Researcher: The target is a Pantoea T6SS amidase immunity protein of the Tai4 family: MFSNWLLNRCAGKVSSDKAFTDDAFKSASVWLEASHLPVDAFSEGDRLIDDYLKMDLTGSIAGNFGMLKCTLLSQCQDAETVYRKYSASHEPD

The starting binder is a nanobody: DVQLQESGGGLVQAGGSLRLSCAASGSVDSIYIIGWWRQAPGKEREFVARILFTGSIRLADSVKGRFTISIDSAENTLALQMNRLKPEDTAVYYCFADLDRFYWGQGTQVTVSS

Where does it sit?

Modeller: On a mostly helical surface, where the target's Phe25, Val30, Leu32, Val39 and Phe42 lie among charged residues such as Arg9 and Glu33. Numbering is sequential along each chain, without an antibody scheme. Binding is judged from modelled interfaces, so structures and outcomes alike are computed, not measured. Each round modifies the template, the best binder so far.

Researcher: What does Phe102Ile do in CDR3?

Modeller: It is computed to be unfavorable. Phenylalanine spans the target's Leu32, Val39, Phe42 and Ser43. Isoleucine reaches only Val39 and Phe42, probably covering too little of this hydrophobic patch.

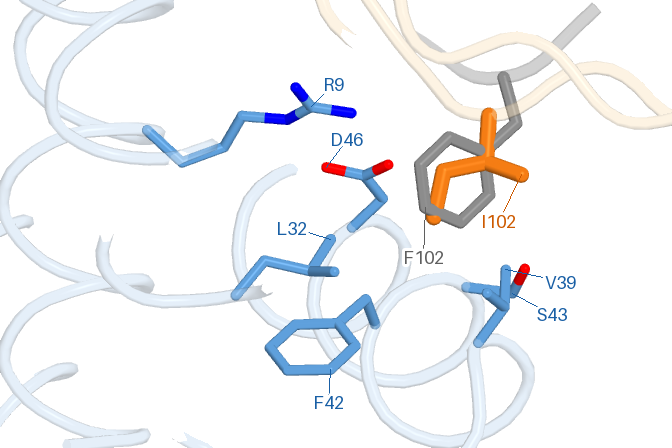
Phe102Ile near the target's Leu32, Val39 and Phe42, with the old side chain gray, the new orange and target residues blue. Dashes in these pictures mark polar contacts in a single prediction; the description keeps to bonds found in a majority of the models.

Researcher: And Tyr32Trp, in CDR1?

Modeller: The modelled interaction gets stronger, and this becomes the template. Tyrosine's hydrogen bond to the target's Asp22 goes, but tryptophan still rests against Asp22, Phe25 and Lys26 and adds Ser29. Its broader ring seems to outweigh the lost bond.

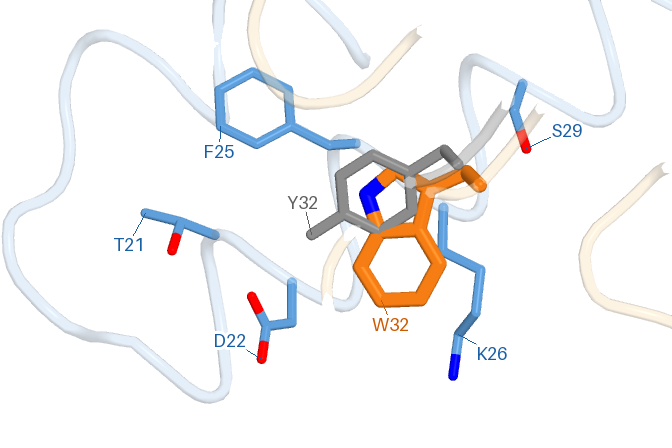
Tyr32Trp beside the target's Asp22, Phe25, Lys26 and Ser29.

Researcher: What about Asp98Leu in CDR3?

Modeller: That binder is far less likely to bind, by the model. Aspartate forms a salt bridge with the target's Arg9, which leucine cannot do. No reliable placement emerges, suggesting that the charge pair helps anchor the loop.

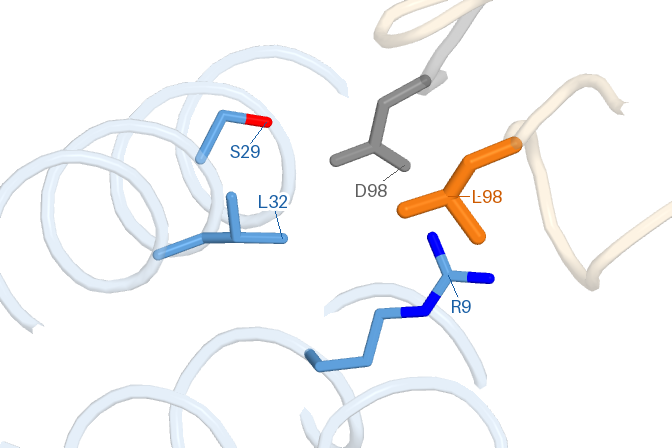
Asp98Leu near the target's Arg9.

Researcher: How does Phe102Gly fare?

Modeller: It is computed to be strongly unfavorable. Without a side chain, the position leaves the target's Leu32, Val39 and Phe42 and only grazes Arg9 and Asp46. A new salt bridge from binder Asp29 to target Lys18 apparently cannot compensate.

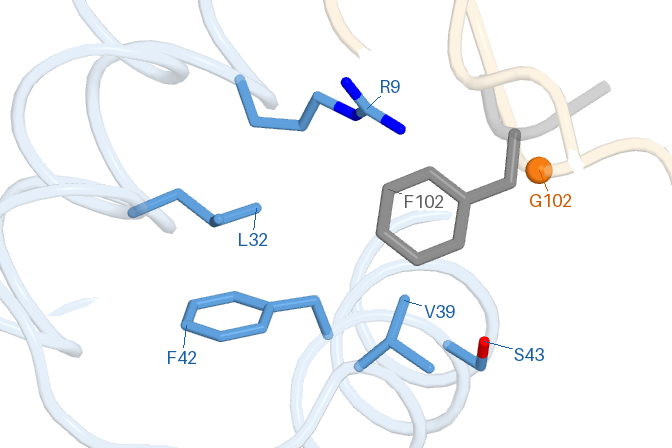
Phe102Gly beside the target's Leu32, Val39 and Phe42.

Researcher: And Arg58Lys, in CDR2?

Modeller: The modelled interaction is essentially unchanged, so the template stays. Arginine's salt bridge with the target's Glu33 dwindles to a faint contact, implying that this pairing contributes little.

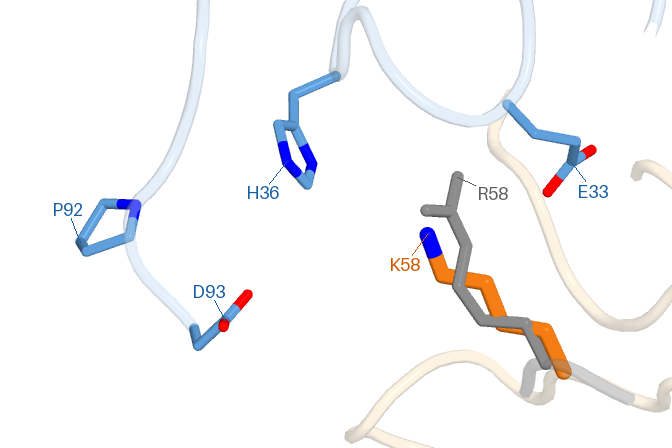
Arg58Lys near the target's Glu33 and Asp93.

Researcher: What about Arg50Lys in CDR2 with Leu99Pro in CDR3?

Modeller: Together they are computed to be highly unfavorable. Arg50 pairs with the target's Glu33, while Leu99 brushes its Arg9 and Phe25. The mutant has no dependable pose. Lysine keeps the charge and proline restricts the backbone, but this round cannot separate their effects.

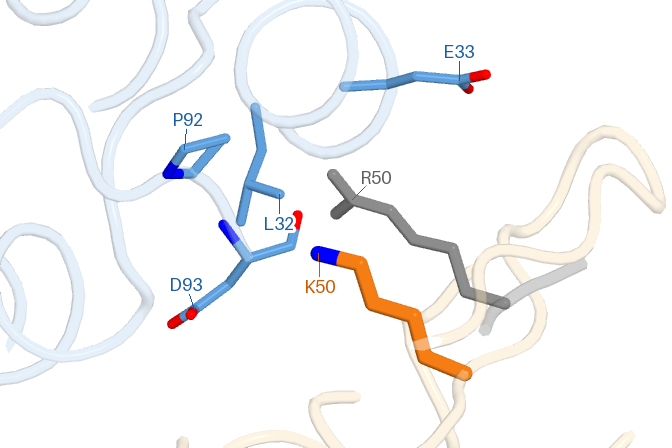
Arg50Lys near the target's Leu32 and Glu33.

Researcher: What happens with Phe102Tyr?

Modeller: The modelled interaction gets much weaker. Phenylalanine's contacts with the target's Leu32, Val39 and Phe42 give way to an uncertain placement. The added hydroxyl may lack room or a polar partner there.

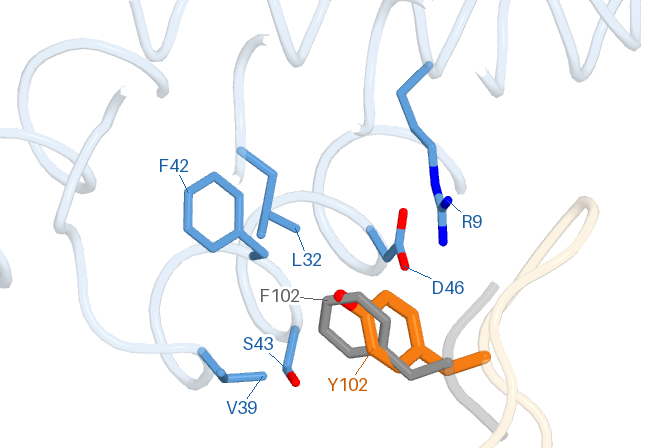
Phe102Tyr by the target's Leu32, Val39 and Phe42.

Researcher: And Leu52Arg, in CDR2?

Modeller: By the model, it is much less likely to bind. Arginine keeps leucine's packing against the target's Glu33 and adds a salt bridge, while the binder's Arg50 stops packing there. The contacts do not explain so large a loss, though crowding of positive charges might.

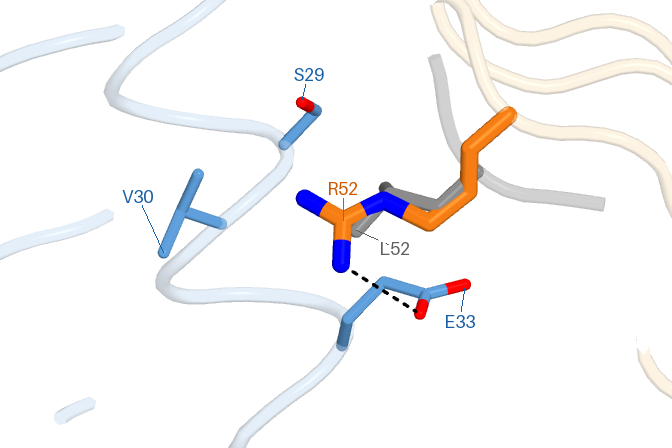
Leu52Arg beside the target's Ser29, Val30 and Glu33.

Researcher: How about Phe102Val?

Modeller: It is computed to be very unfavorable. Valine keeps the target's Val39 and gains a backbone hydrogen bond with Asp46, but loses Leu32 and Phe42. It is probably too short for the patch.

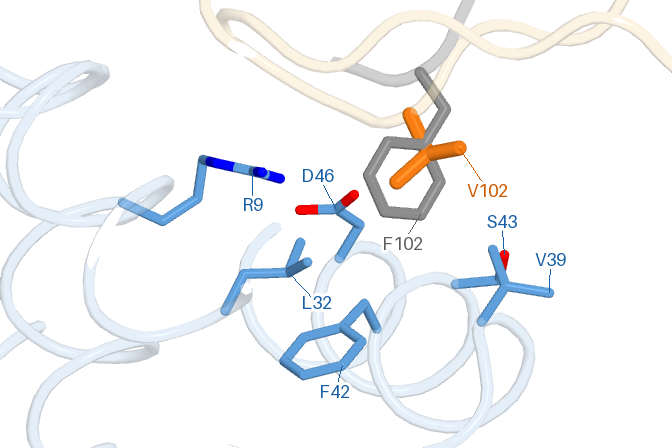
Phe102Val near the target's Val39, Phe42 and Asp46.

Researcher: What does Phe53Gln do in CDR2?

Modeller: The modelled interaction gets far weaker. Phenylalanine lies against the target's Lys26 and Val30, whereas the glutamine variant cannot be placed with confidence. A polar amide likely suits valine and lysine's hydrocarbon stem poorly.

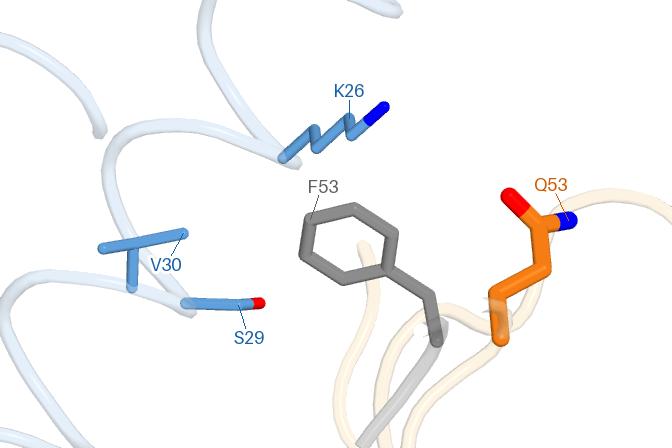
Phe53Gln beside the target's Lys26 and Val30.

Researcher: And Trp32Tyr with Arg101Gly in CDR3?

Modeller: The pair is computed to be strongly unfavorable. Tyrosine regains its hydrogen bond to the target's Asp22 but loses Ser29. Position 101 only skims the target's Arg9 and Asp46, before and after. The reversion undoes an earlier gain and glycine may loosen the loop, but their shares are unknown.

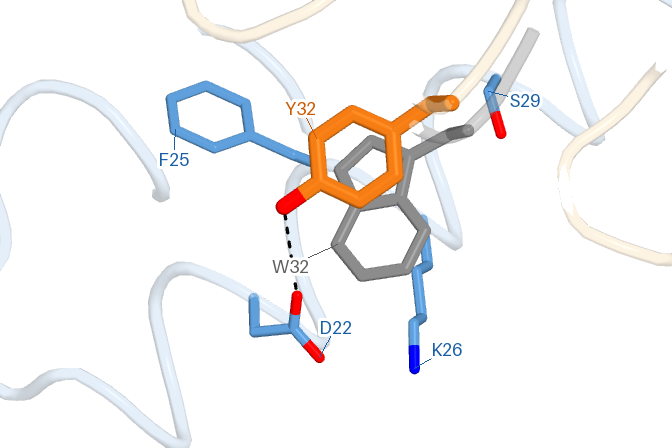
Trp32Tyr near the target's Asp22, Phe25, Lys26 and Ser29.

Researcher: What about Ile33Val in CDR1 with Phe53Val?

Modeller: This design is far less likely to bind, by the model. Ile33 contacts the target's Ser29 and Leu32, and Phe53 its Lys26 and Val30. With both shortened, no convincing pose appears. Lost hydrophobic surface is a plausible cause, at either position or both.

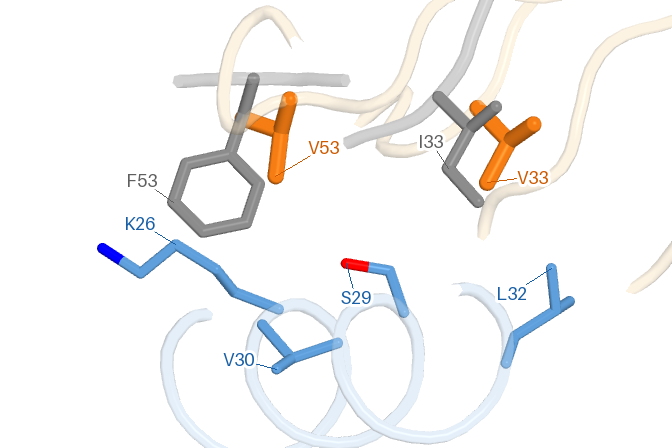
Ile33Val and Phe53Val by the target's Lys26, Ser29, Val30 and Leu32.

Researcher: And Ser30Leu in CDR1 with Phe102Trp?

Modeller: The modelled interaction gets much weaker. Ser30 only skirts the target's Lys18 and Asp22, while Phe102 covers its hydrophobic patch. The mutant's placement is unreliable. Tryptophan may be too bulky, though leucine could also contribute.

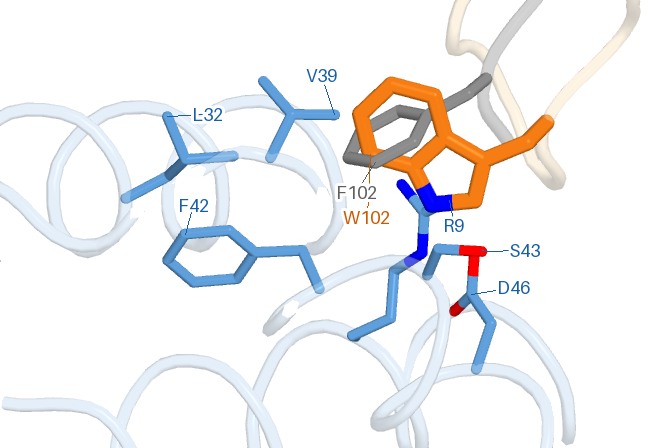
Phe102Trp beside the target's Leu32, Val39 and Phe42.

Researcher: What does Arg101Glu do?

Modeller: It is computed to be about neutral and is not kept. Arginine hardly meets the target's Arg9 and Asp46, while glutamate forms a salt bridge with Lys13. The cost of shedding water may cancel that attraction.

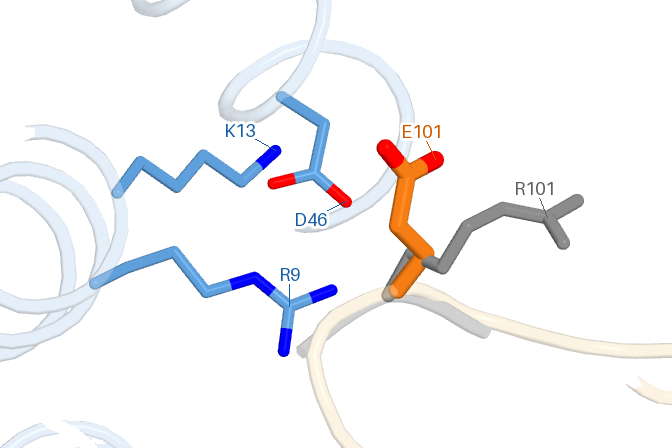
Arg101Glu near the target's Arg9, Lys13 and Asp46.

Researcher: How does Leu99Phe fare?

Modeller: The model makes it less likely to bind. Like leucine, the ring only brushes the target's Arg9 and Phe25, now also Asp22, so the extra bulk finds no firm packing. The contacts leave the decline itself unexplained.

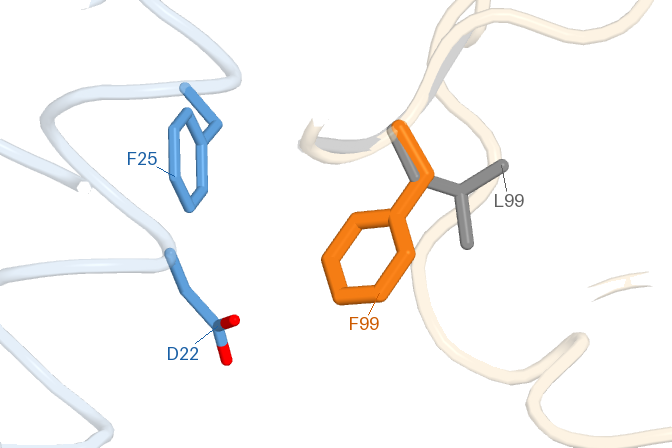
Leu99Phe near the target's Asp22 and Phe25.

Researcher: And Arg50Lys alone?

Modeller: It is computed to be favorable and joins the template. Lysine keeps the salt bridge with the target's Glu33 without arginine's additional packing, so the slimmer side chain may simply fit more easily. This points to proline as the likely problem in the earlier pair.

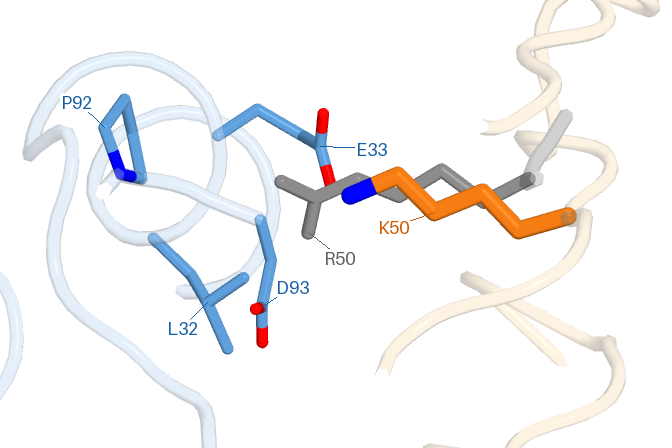
Arg50Lys beside the target's Leu32 and Glu33.

Researcher: What about Val28Ile in CDR1 with Leu52Phe?

Modeller: The modelled interaction gets stronger, and both are carried forward. Position 28 has no consistent target contact either way. Phe52 extends leucine's contact with the target's Glu33 to Ser29 and Val30, although binder Ile33 stops packing on Glu33 and Arg58 loses its salt bridge there. Wider coverage may explain the gain, but neither mutation is isolated.

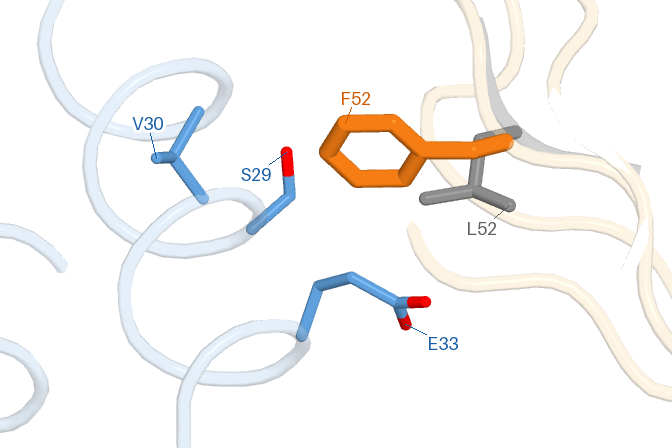
Leu52Phe by the target's Ser29, Val30 and Glu33.

Researcher: And Ile33His?

Modeller: It is computed to be unfavorable. Histidine touches the target's Leu32 instead of Ser29. The binder's Lys50 loses its salt bridge, and Phe52 leaves the target's Ser29 and Val30 for Leu32. The polar ring seems to unsettle its neighbors, despite a new hydrogen bond from binder Ser56 to target Glu33.

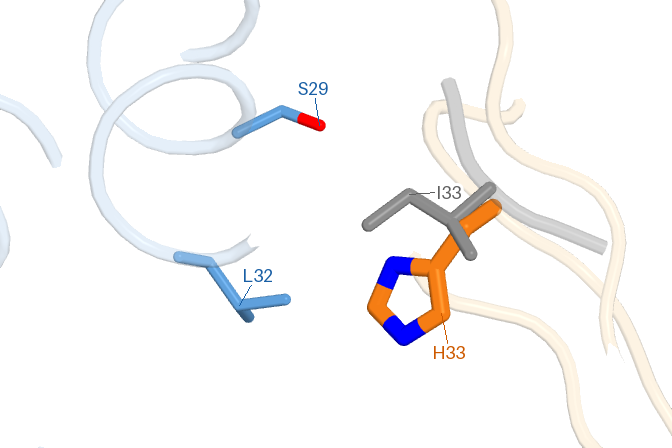
Ile33His near the target's Ser29 and Leu32.

Researcher: Which design comes out best?

Modeller: The one carrying Val28Ile, Tyr32Trp, Arg50Lys and Leu52Phe. Its interface is confidently predicted, and by the model it is far more likely to bind than the start. Its sequence is: DVQLQESGGGLVQAGGSLRLSCAASGSIDSIWIIGWWRQAPGKEREFVAKIFFTGSIRLADSVKGRFTISIDSAENTLALQMNRLKPEDTAVYYCFADLDRFYWGQGTQVTVSS

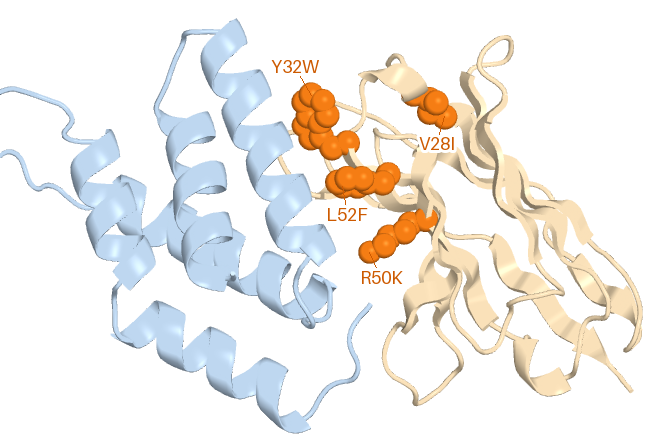
The whole final complex, target pale blue and binder pale orange, with side chains that differ from the start as orange spheres.

Researcher: So what does this target want from a binder?

Modeller: The predictions favor broad aromatic coverage of its helices. Binder Trp32 covers target Asp22, Phe25, Lys26 and Ser29, while Phe52 and Phe53 flank Val30, with Ile33 nearby. Position 102 favors phenylalanine against the target's Leu32, Val39, Phe42 and Ser43, with framework Trp37 and Trp104 also meeting Val39.

They also favor two charge pairs: binder Asp98 with target Arg9, and binder Lys50 with target Glu33. Changing the salt bridges at binder positions 58 and 101 makes little computed difference.

They disfavor smaller or hydroxyl-bearing side chains at binder position 102, glutamine at 53, histidine at 33, arginine at 52, leucine at 98, and phenylalanine or probably proline at 99.